# Mutating a nanobody against the methyltransferase RsmD

The target is 16S rRNA (guanine(966)-N(2))-methyltransferase RsmD from the Bacteroidota/Chlorobiota group.

Target sequence: MRIISGYLGSRKLFVPANTLKVRPTSDRIRESMFNIIENLIVIENAYVLDIFCGTGALGIEAISRGAEFVFFVDKHSGTVQRNIETLGIGNKSEIINADYRHFLNSEDFKELNVSIVFADPPYEFDKYEELISAISQKKTLFVLEHEKEISHLKDMQIRHRKSGRTFTTIYDFRK

Starting nanobody, numbered sequentially along the chain: EVQLVESGGGVVQPGGSLRLSCVASRITKRLVVMAWYRQTPGNQRDWLATIFLSFPPTYADSVKGRFTVSRDNAKNTVYLQMNSLRPEDTALYYCRDLVRGYWGQGTLVTVSS

Structure prediction before any mutation:
């Protein structure tokens, strides 16, 4: 797994062996996703939220492409912490070690001002309507990776793409 | 316009302590997610600590155990308590509003033997 573009381009991300396979298509999905995002919003100087951040691949890609700051949220934050330290991007990063529900119900989230939100929940995740509804309260571009069909707030979806078993859906909540 | 004002910097001997303050002027909204940074000449601003409303504060390894961040919501103020100061802690110290994207002007801390 590697950073695709920007000033960190081609740098490798640490991936725990016991949790992931090599995923060349994951790099292609991130590349395609960011091409679309850059046509929709300026990443330069943006504030970003990466929920279910895992390795931090999405938020770190945003930093590499000029994002000003990323909040990384995950229940298991050790991997993203290592990647941020190795890449020397602690000045542009904050890690929130929390369950997504606890975070989304917090006063900190209610007050956040971010223009881009990523979510890449685990395969077994099934609370998509709750997640989408919580993020819809923000005036943000919401980029969601999922494996199940989703019809919630379909009129706000501006992009919906399938790659293998994965869907990438972009909601435009900026209105 | 929101202004963050740091204060409490000064000259202190090694092993000493200082308490820095950061207050938002001319805003009615509370401080939410705030962070402290420091900068030496010719270098980037280094992150030190972050304070939230709902989560435990976080610290850089270089200051963990020596520095403590706290808040007084009634005064809309965030503090950095710095103990066991060393000459390498000499720097310009900034607070940062991570919600609104604002920086303070900085307050100088000099630790001299």
């Amino acid at each position: 797994m590697r950073i695709i573009s920007g000033y960190l381009g081609s740098r490798k991300l640490f991936v725990p062996a016991n949790t992931l396979k090599v995923r060349p298509t994951s790099d292609r999905i991130r590349e395609s996703m960011f091409n679309i995002i850059e046509n929709l919003i300026v990443i330069e100087n943006a504030y970003v939220l990466d929920i279910f951040c895992g390795t931090g691949a999405l938020g770190i890609e945003a930093i590499s492409r000029g994002a000003e700051f990323v909040f990384f949220v995950d229940k298991h934050s050790g991997t993203v912490q290592r990647n941020i330290e190795t890449l020397g991007i602690g000045n542009k990063s904050e890690i929130i070690n929390a369950d997504y529900r606890h975070f989304l119900n917090s006063e900190d989230f209610k007050e956040l001002n971010v223009s881009i939100v990523f979510a890449d929940p685990p395969y077994e995740f099934d609370k998509y309507e709750e997640l989408i509804s919580a993020i819809s309260q923000k005036k943000t571009l919401f980029v969601l990776e999922h494996e199940k069909e989703i019809s919630h707030l379909k009129d706000m979806q501006i992009r919906h793409r399938k790659s293998g078993r994965t869907f990438t859906t972009i909601y435009d909540f900026r209105k | 316009e929101v202004q963050l004002v740091e204060s409490g910097g000064g000259v202190v001997q090694p092993g000493g302590s200082l308490r820095l303050s950061c207050v938002a002027s001319r805003i009615t909204k509370r401080l939410v997610v705030m962070a402290w940074y420091r900068q030496t000449p010719g270098n980037q601003r280094d992150w030190l600590a972050t304070i939230f409303l709902s989560f435990p504060p976080t610290y850089a390894d270089s200051v963990k155990g020596r520095f403590t961040v706290s808040r007084d919501n009634a005064k809309n103020t965030v503090y950095l308590q710095m103990n066991s100061l060393r000459p390498e802690d000499t720097a310009l110290y900034y607070c940062r509003d991570l919600v609104r994207g604002y920086w303070g002007q900085g307050t100088l801390v000099t630790v001299s033997s």

All structures and binding outcomes described here come from computation, and none has been measured.

## CDR2 and CDR1 beside the target's D108

The first candidate carries L53F in CDR2, where the leucine hydrogen-bonds through its backbone to the target's D108. The mutation is predicted to be advantageous and becomes the baseline. F53 keeps that bond and rests against the target's E107, while the binder's V99 picks up contact with the target's E111. The larger side chain probably helps by covering surface that leucine leaves open.

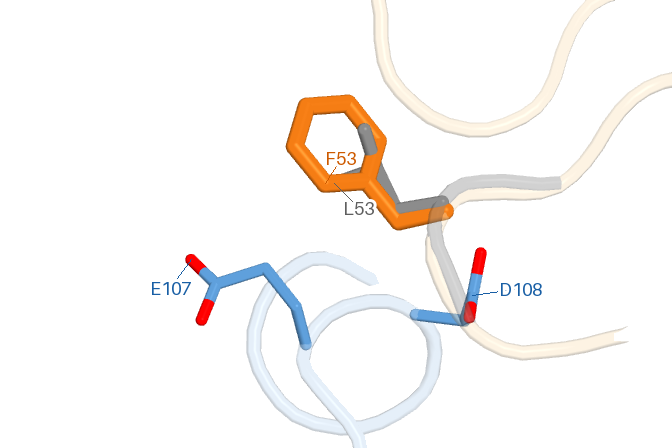
L53F beside E107 and D108, with the old side chain in gray, the new one in orange and target residues in blue. Throughout, dashed lines are the polar contacts of just the one model drawn; the description keeps to bonds found in a majority of the models.

V33N alters a CDR1 valine that sits against the target's D108. The modelled interface deteriorates sharply. Asparagine only grazes the target's F71 and D108, suggesting that a polar amide is a poor substitute for hydrocarbon here.

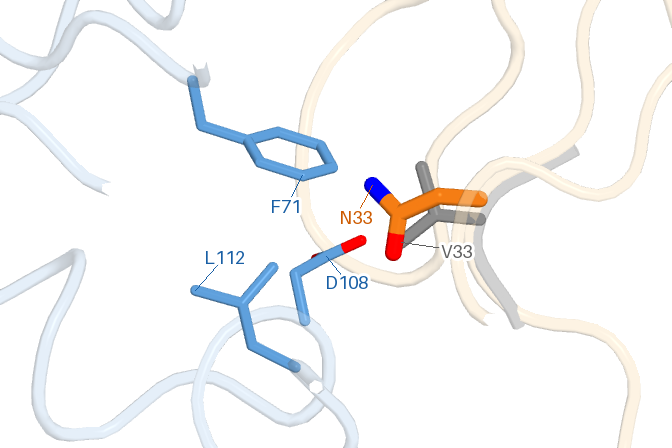
V33N with the target's F71, D108 and L112.

V33I replaces the same valine, again next to the target's D108. This is a predicted gain, and I33 joins the baseline. Isoleucine retains the contact and also reaches the target's F71. Together, the two substitutions suggest that this site rewards a nonpolar side chain long enough to meet the aromatic ring.

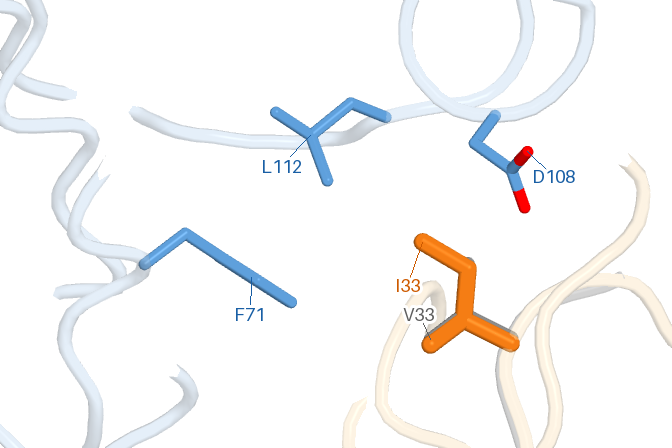
V33I with the target's F71, D108 and L112.

## Position 96 and the charged rim

R96Y changes a CDR3 arginine that forms a salt bridge with the target's E68, lies against its F69, and hydrogen-bonds to its Y47 and N91 backbone. The candidate is predicted to weaken binding greatly. The nanobody adopts a different pose, with tyrosine just brushing the target's Y47. A neutral, rigid ring presumably cannot stand in for arginine's charge and spread of hydrogen-bond donors.

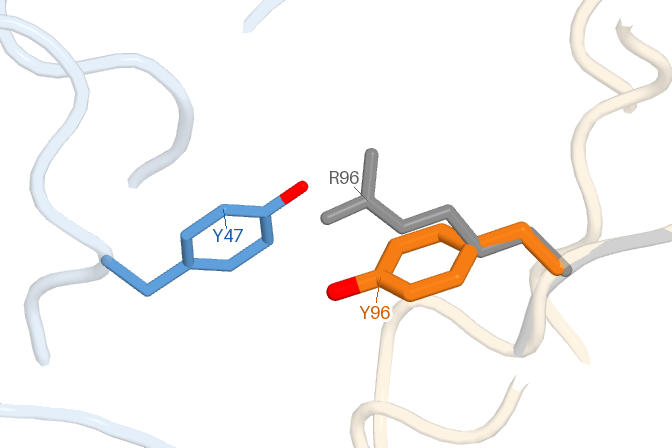
R96Y near the target's Y47, with the old binder laid onto the new pose.

In CDR1, K29S replaces a lysine that makes only glancing contact with the target's E111. It is predicted to be tolerated, and the baseline keeps K29. Serine finds no lasting partner, so the lysine seems to contribute little at this stage.

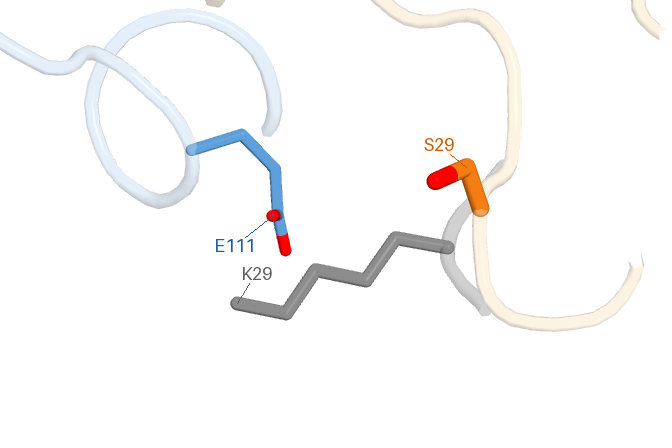
K29S beside the target's E111.

F53K exchanges the phenylalanine that covers the target's E107 and bonds through its backbone to D108. Predicted binding is essentially unchanged, and F53 stays. Lysine preserves both interactions, probably because its long chain can cover E107 as the ring does. Its positive charge brings no evident benefit despite the acidic neighbors.

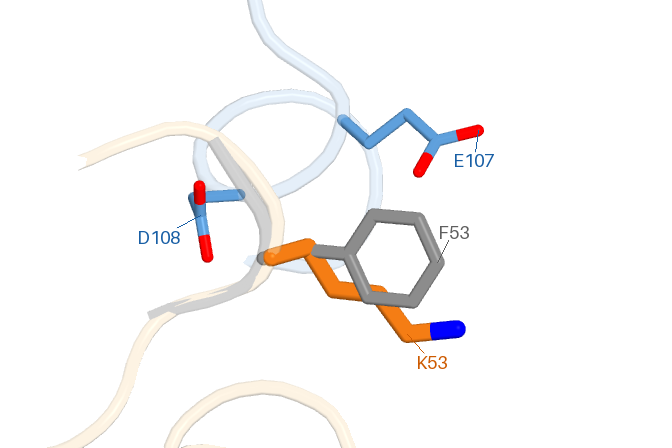
F53K with the target's E107 and D108.

R96Q returns to the arginine that engages the target's Y47, E68, F69 and N91. The result is a large predicted loss. Glutamine scarcely reaches Y47, and the binder's Y37 loses its hold on N91. Although it can donate hydrogen bonds, glutamine is likely too short, and it has no charge to pair with E68.

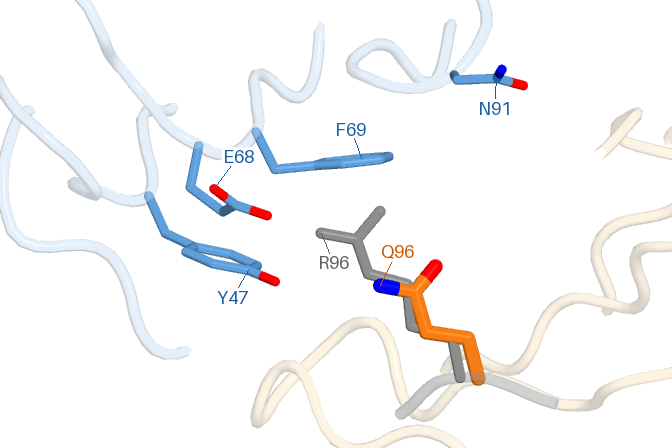
R96Q with the target's Y47, E68, F69 and N91.

R96I puts a branched hydrocarbon in place of that arginine and its polar network. It is predicted to be severely damaging. The isoleucine makes no persistent target contact, and the binder's L98 parts from the target's F71. Aromatic, polar and aliphatic replacements all fare badly, which points to a need for arginine's combination of reach and charge.

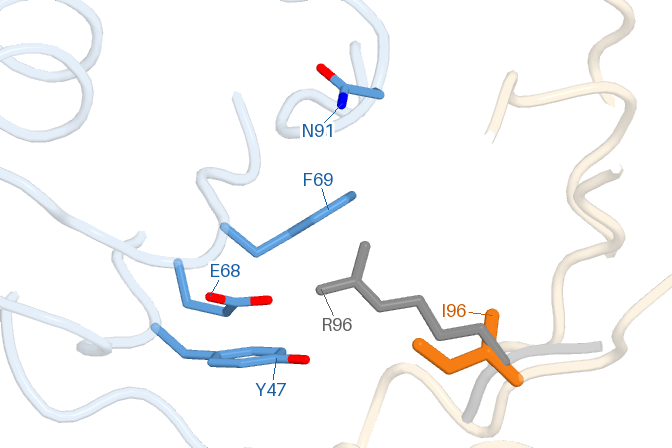
R96I with the target's Y47, E68, F69 and N91.

## CDR2 across strand and helix

F52D replaces a ring that spans the target's strand residues E94 and I96 and the helical D108. Predicted binding weakens drastically. The candidate cannot be placed reliably on the target, so its contacts are unknown. A plausible cause is that aspartate removes nonpolar cover while putting a negative charge between acidic residues.

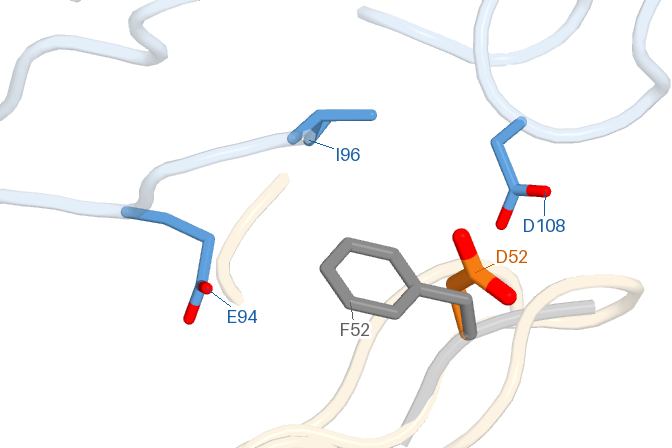
F52D laid onto the earlier design's pose, with the target's E94, I96 and D108.

T58S removes a methyl group from a threonine that hydrogen-bonds to the target's E94. The modelled interface holds steady, and the baseline retains T58. Serine makes the same bond, so the hydroxyl appears to be the useful part.

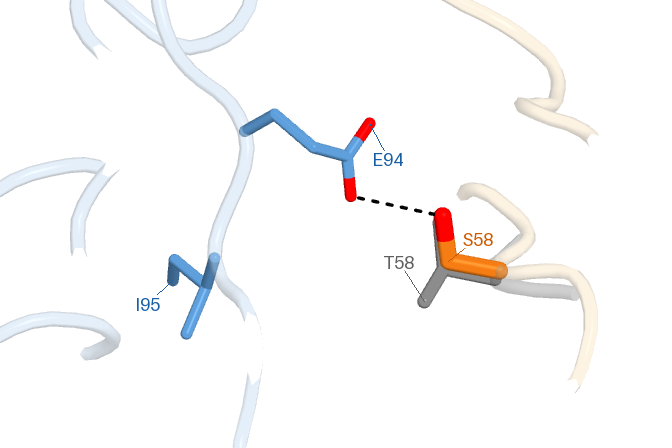
T58S with the target's E94 and I95.

F55L alters a phenylalanine nestled among the target's I96, A98, H102, F103, S106 and D108. The mutation is predicted to weaken binding. Leucine adds a backbone hydrogen bond to D108 but no longer reaches I96 or A98, probably because it fills the pocket less completely. The hydrogen bonds from the binder's Y37 and R96 to the target's N91 and Y47, respectively, also disappear.

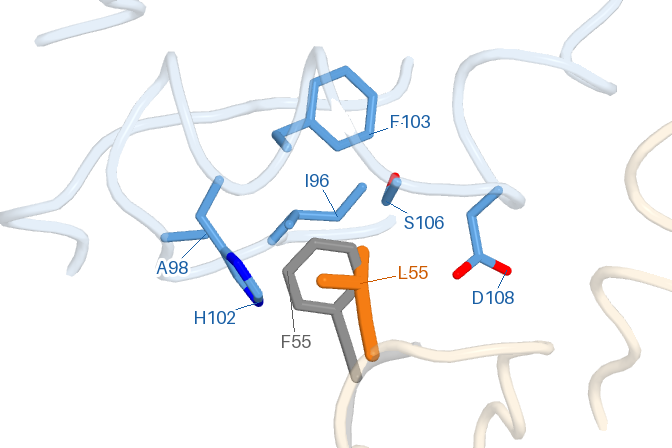
F55L among the target's I96, A98, H102, F103, S106 and D108.

## The edges and center of the CDR3 and CDR2 contacts

G101Q adds a side chain in CDR3, where glycine hardly meets the target's Y47. The modelled interface improves, and Q101 is carried into the baseline. Glutamine lies along Y47 and hydrogen-bonds to the backbone of the target's N113, while the binder's K29 gains a salt bridge with the target's E111. The likely benefit is a side chain that fills unused space and ends in a polar group with a partner.

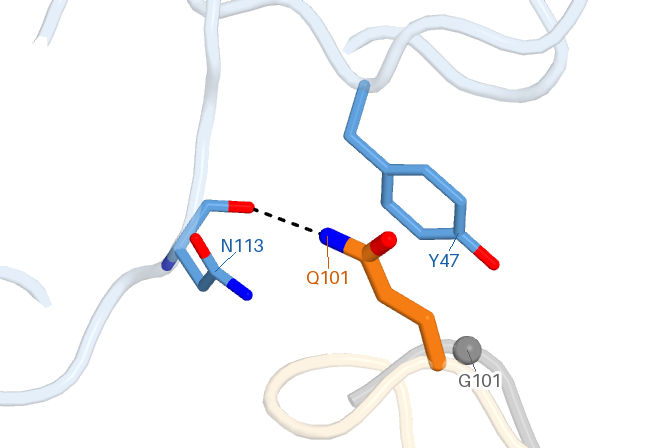
G101Q with the target's Y47 and N113.

S54H replaces a CDR2 serine that hydrogen-bonds to the target's D108 through both backbone and side chain. The prediction is neither a gain nor a loss, so S54 remains. Histidine keeps the backbone bond, hydrogen-bonds to the target's H102, and leans against H102 and S106. These additions may simply offset the lost side-chain bond and the reduced contact between the binder's R30 and the target's E107.

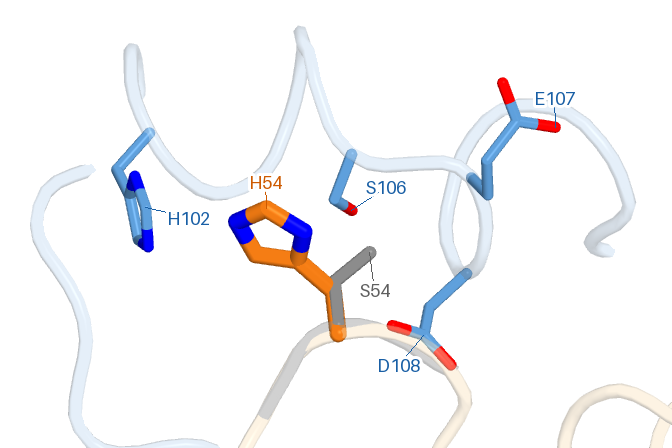
S54H with the target's H102, S106, E107 and D108.

F52M revisits the ring lying across the target's E94, I96 and D108. This candidate is predicted to be tolerated, leaving the baseline as it is. Methionine still covers I96 and D108, though not E94. Elsewhere, the binder's K29 and L98 let go of the target's E111 and F71, respectively. A long, flexible, nonpolar chain can apparently do the ring's main job.

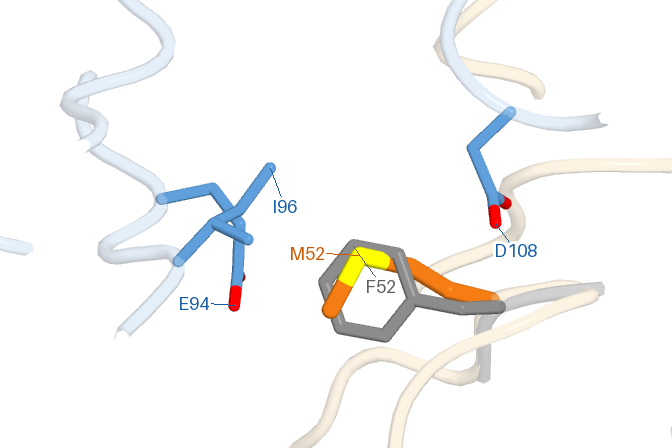
F52M with the target's E94, I96 and D108.

V99F enlarges a CDR3 valine that rests against the target's E111. A large predicted loss follows. Phenylalanine contacts the target's F71, D108 and L112, and its backbone bonds to that of N113, but the pose shifts. The binder's Y37 comes away from the target's N91, and R30 takes over from K29 as the binder's salt-bridge partner for E111. The ring probably makes room for itself at the expense of the wider fit.

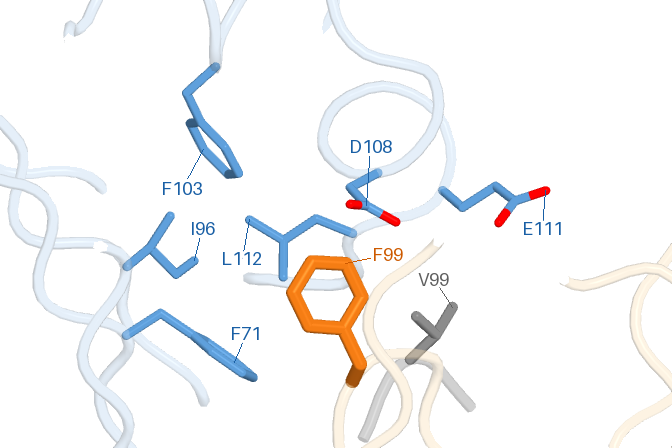
V99F with the target's F71, I96, F103, D108, E111 and L112.

F55L now enters the baseline containing Q101, where the ring still touches the target's I96, A98, H102, F103, S106 and D108. This time it is predicted to be severely damaging. Leucine again bonds to D108 through its backbone and misses I96 and A98, and it now misses S106 too. Other contacts rearrange, with the binder's Y37 again losing its bond to the target's N91. An underfilled pocket fits both results, though the contacts do not clearly explain their different sizes.

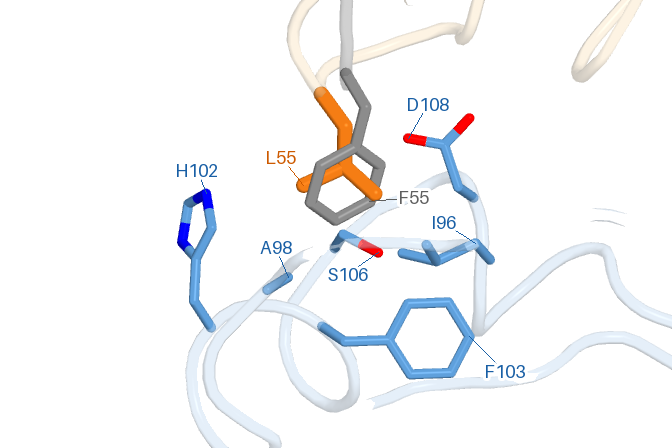
F55L in the Q101 background, with the target's I96, A98, H102, F103, S106 and D108.

F52I substitutes isoleucine for the ring over the target's E94, I96 and D108. The modelled interface deteriorates badly. No dependable pose emerges, so there are no contacts to explain the result. Since methionine is tolerated, hydrophobicity alone seems insufficient: isoleucine is shorter and branches next to the backbone, which may prevent it from lying across this surface.

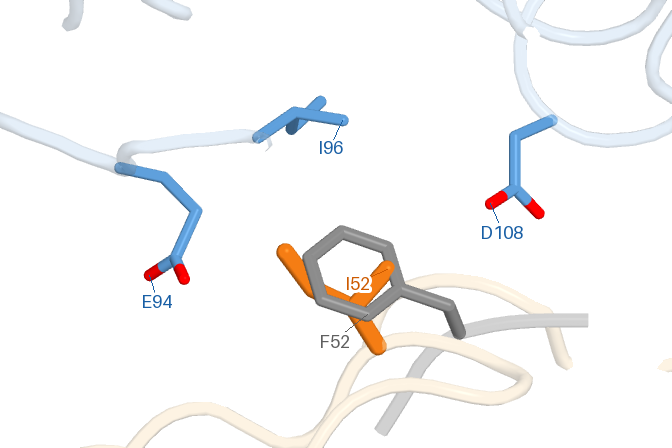
F52I with the target's E94, I96 and D108.

## The whole interface

The best design combines V33I, L53F and G101Q. It is predicted to bind far more strongly than the starting nanobody, and its interface is modelled with confidence.

Its sequence is: EVQLVESGGGVVQPGGSLRLSCVASRITKRLVIMAWYRQTPGNQRDWLATIFFSFPPTYADSVKGRFTVSRDNAKNTVYLQMNSLRPEDTALYYCRDLVRQYWGQGTLVTVSS

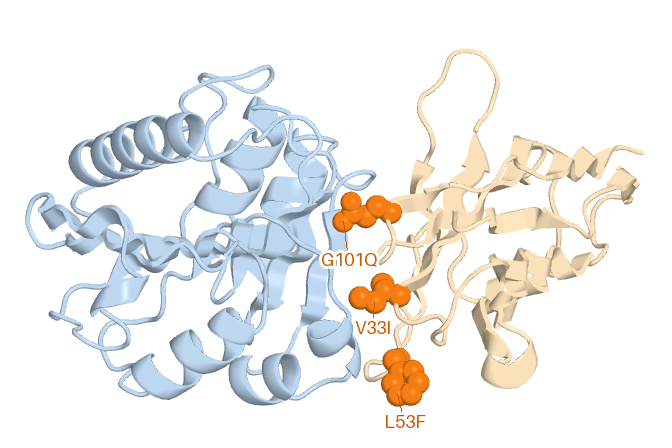
The final complex, with the target in pale blue, the binder in pale orange and side chains that differ from the start as orange spheres.

The predictions favor a binder built around positions 52, 55 and 96. Position 52 suits phenylalanine or methionine lying across the target's I96 and D108. Position 55 prefers phenylalanine to leucine in the pocket running from the target's I96 and A98 to H102 and F103. Position 96 calls for arginine, which pairs with the target's E68 while engaging Y47 and F69.

Around this core, the predictions favor isoleucine at 33 to reach the target's F71, phenylalanine or lysine at 53 to cover its E107, and glutamine at 101 to meet its Y47 and N113. Positions 29 and 54 appear more forgiving, and either threonine or serine at 58 supplies a hydroxyl for the target's E94.

The changes they disfavor are a polar amide at 33, an acidic or short branched residue at 52, a smaller side chain at 55, a neutral replacement at 96 and a bulky ring at 99. Added contacts appear to help only when the rest of the interface stays in place.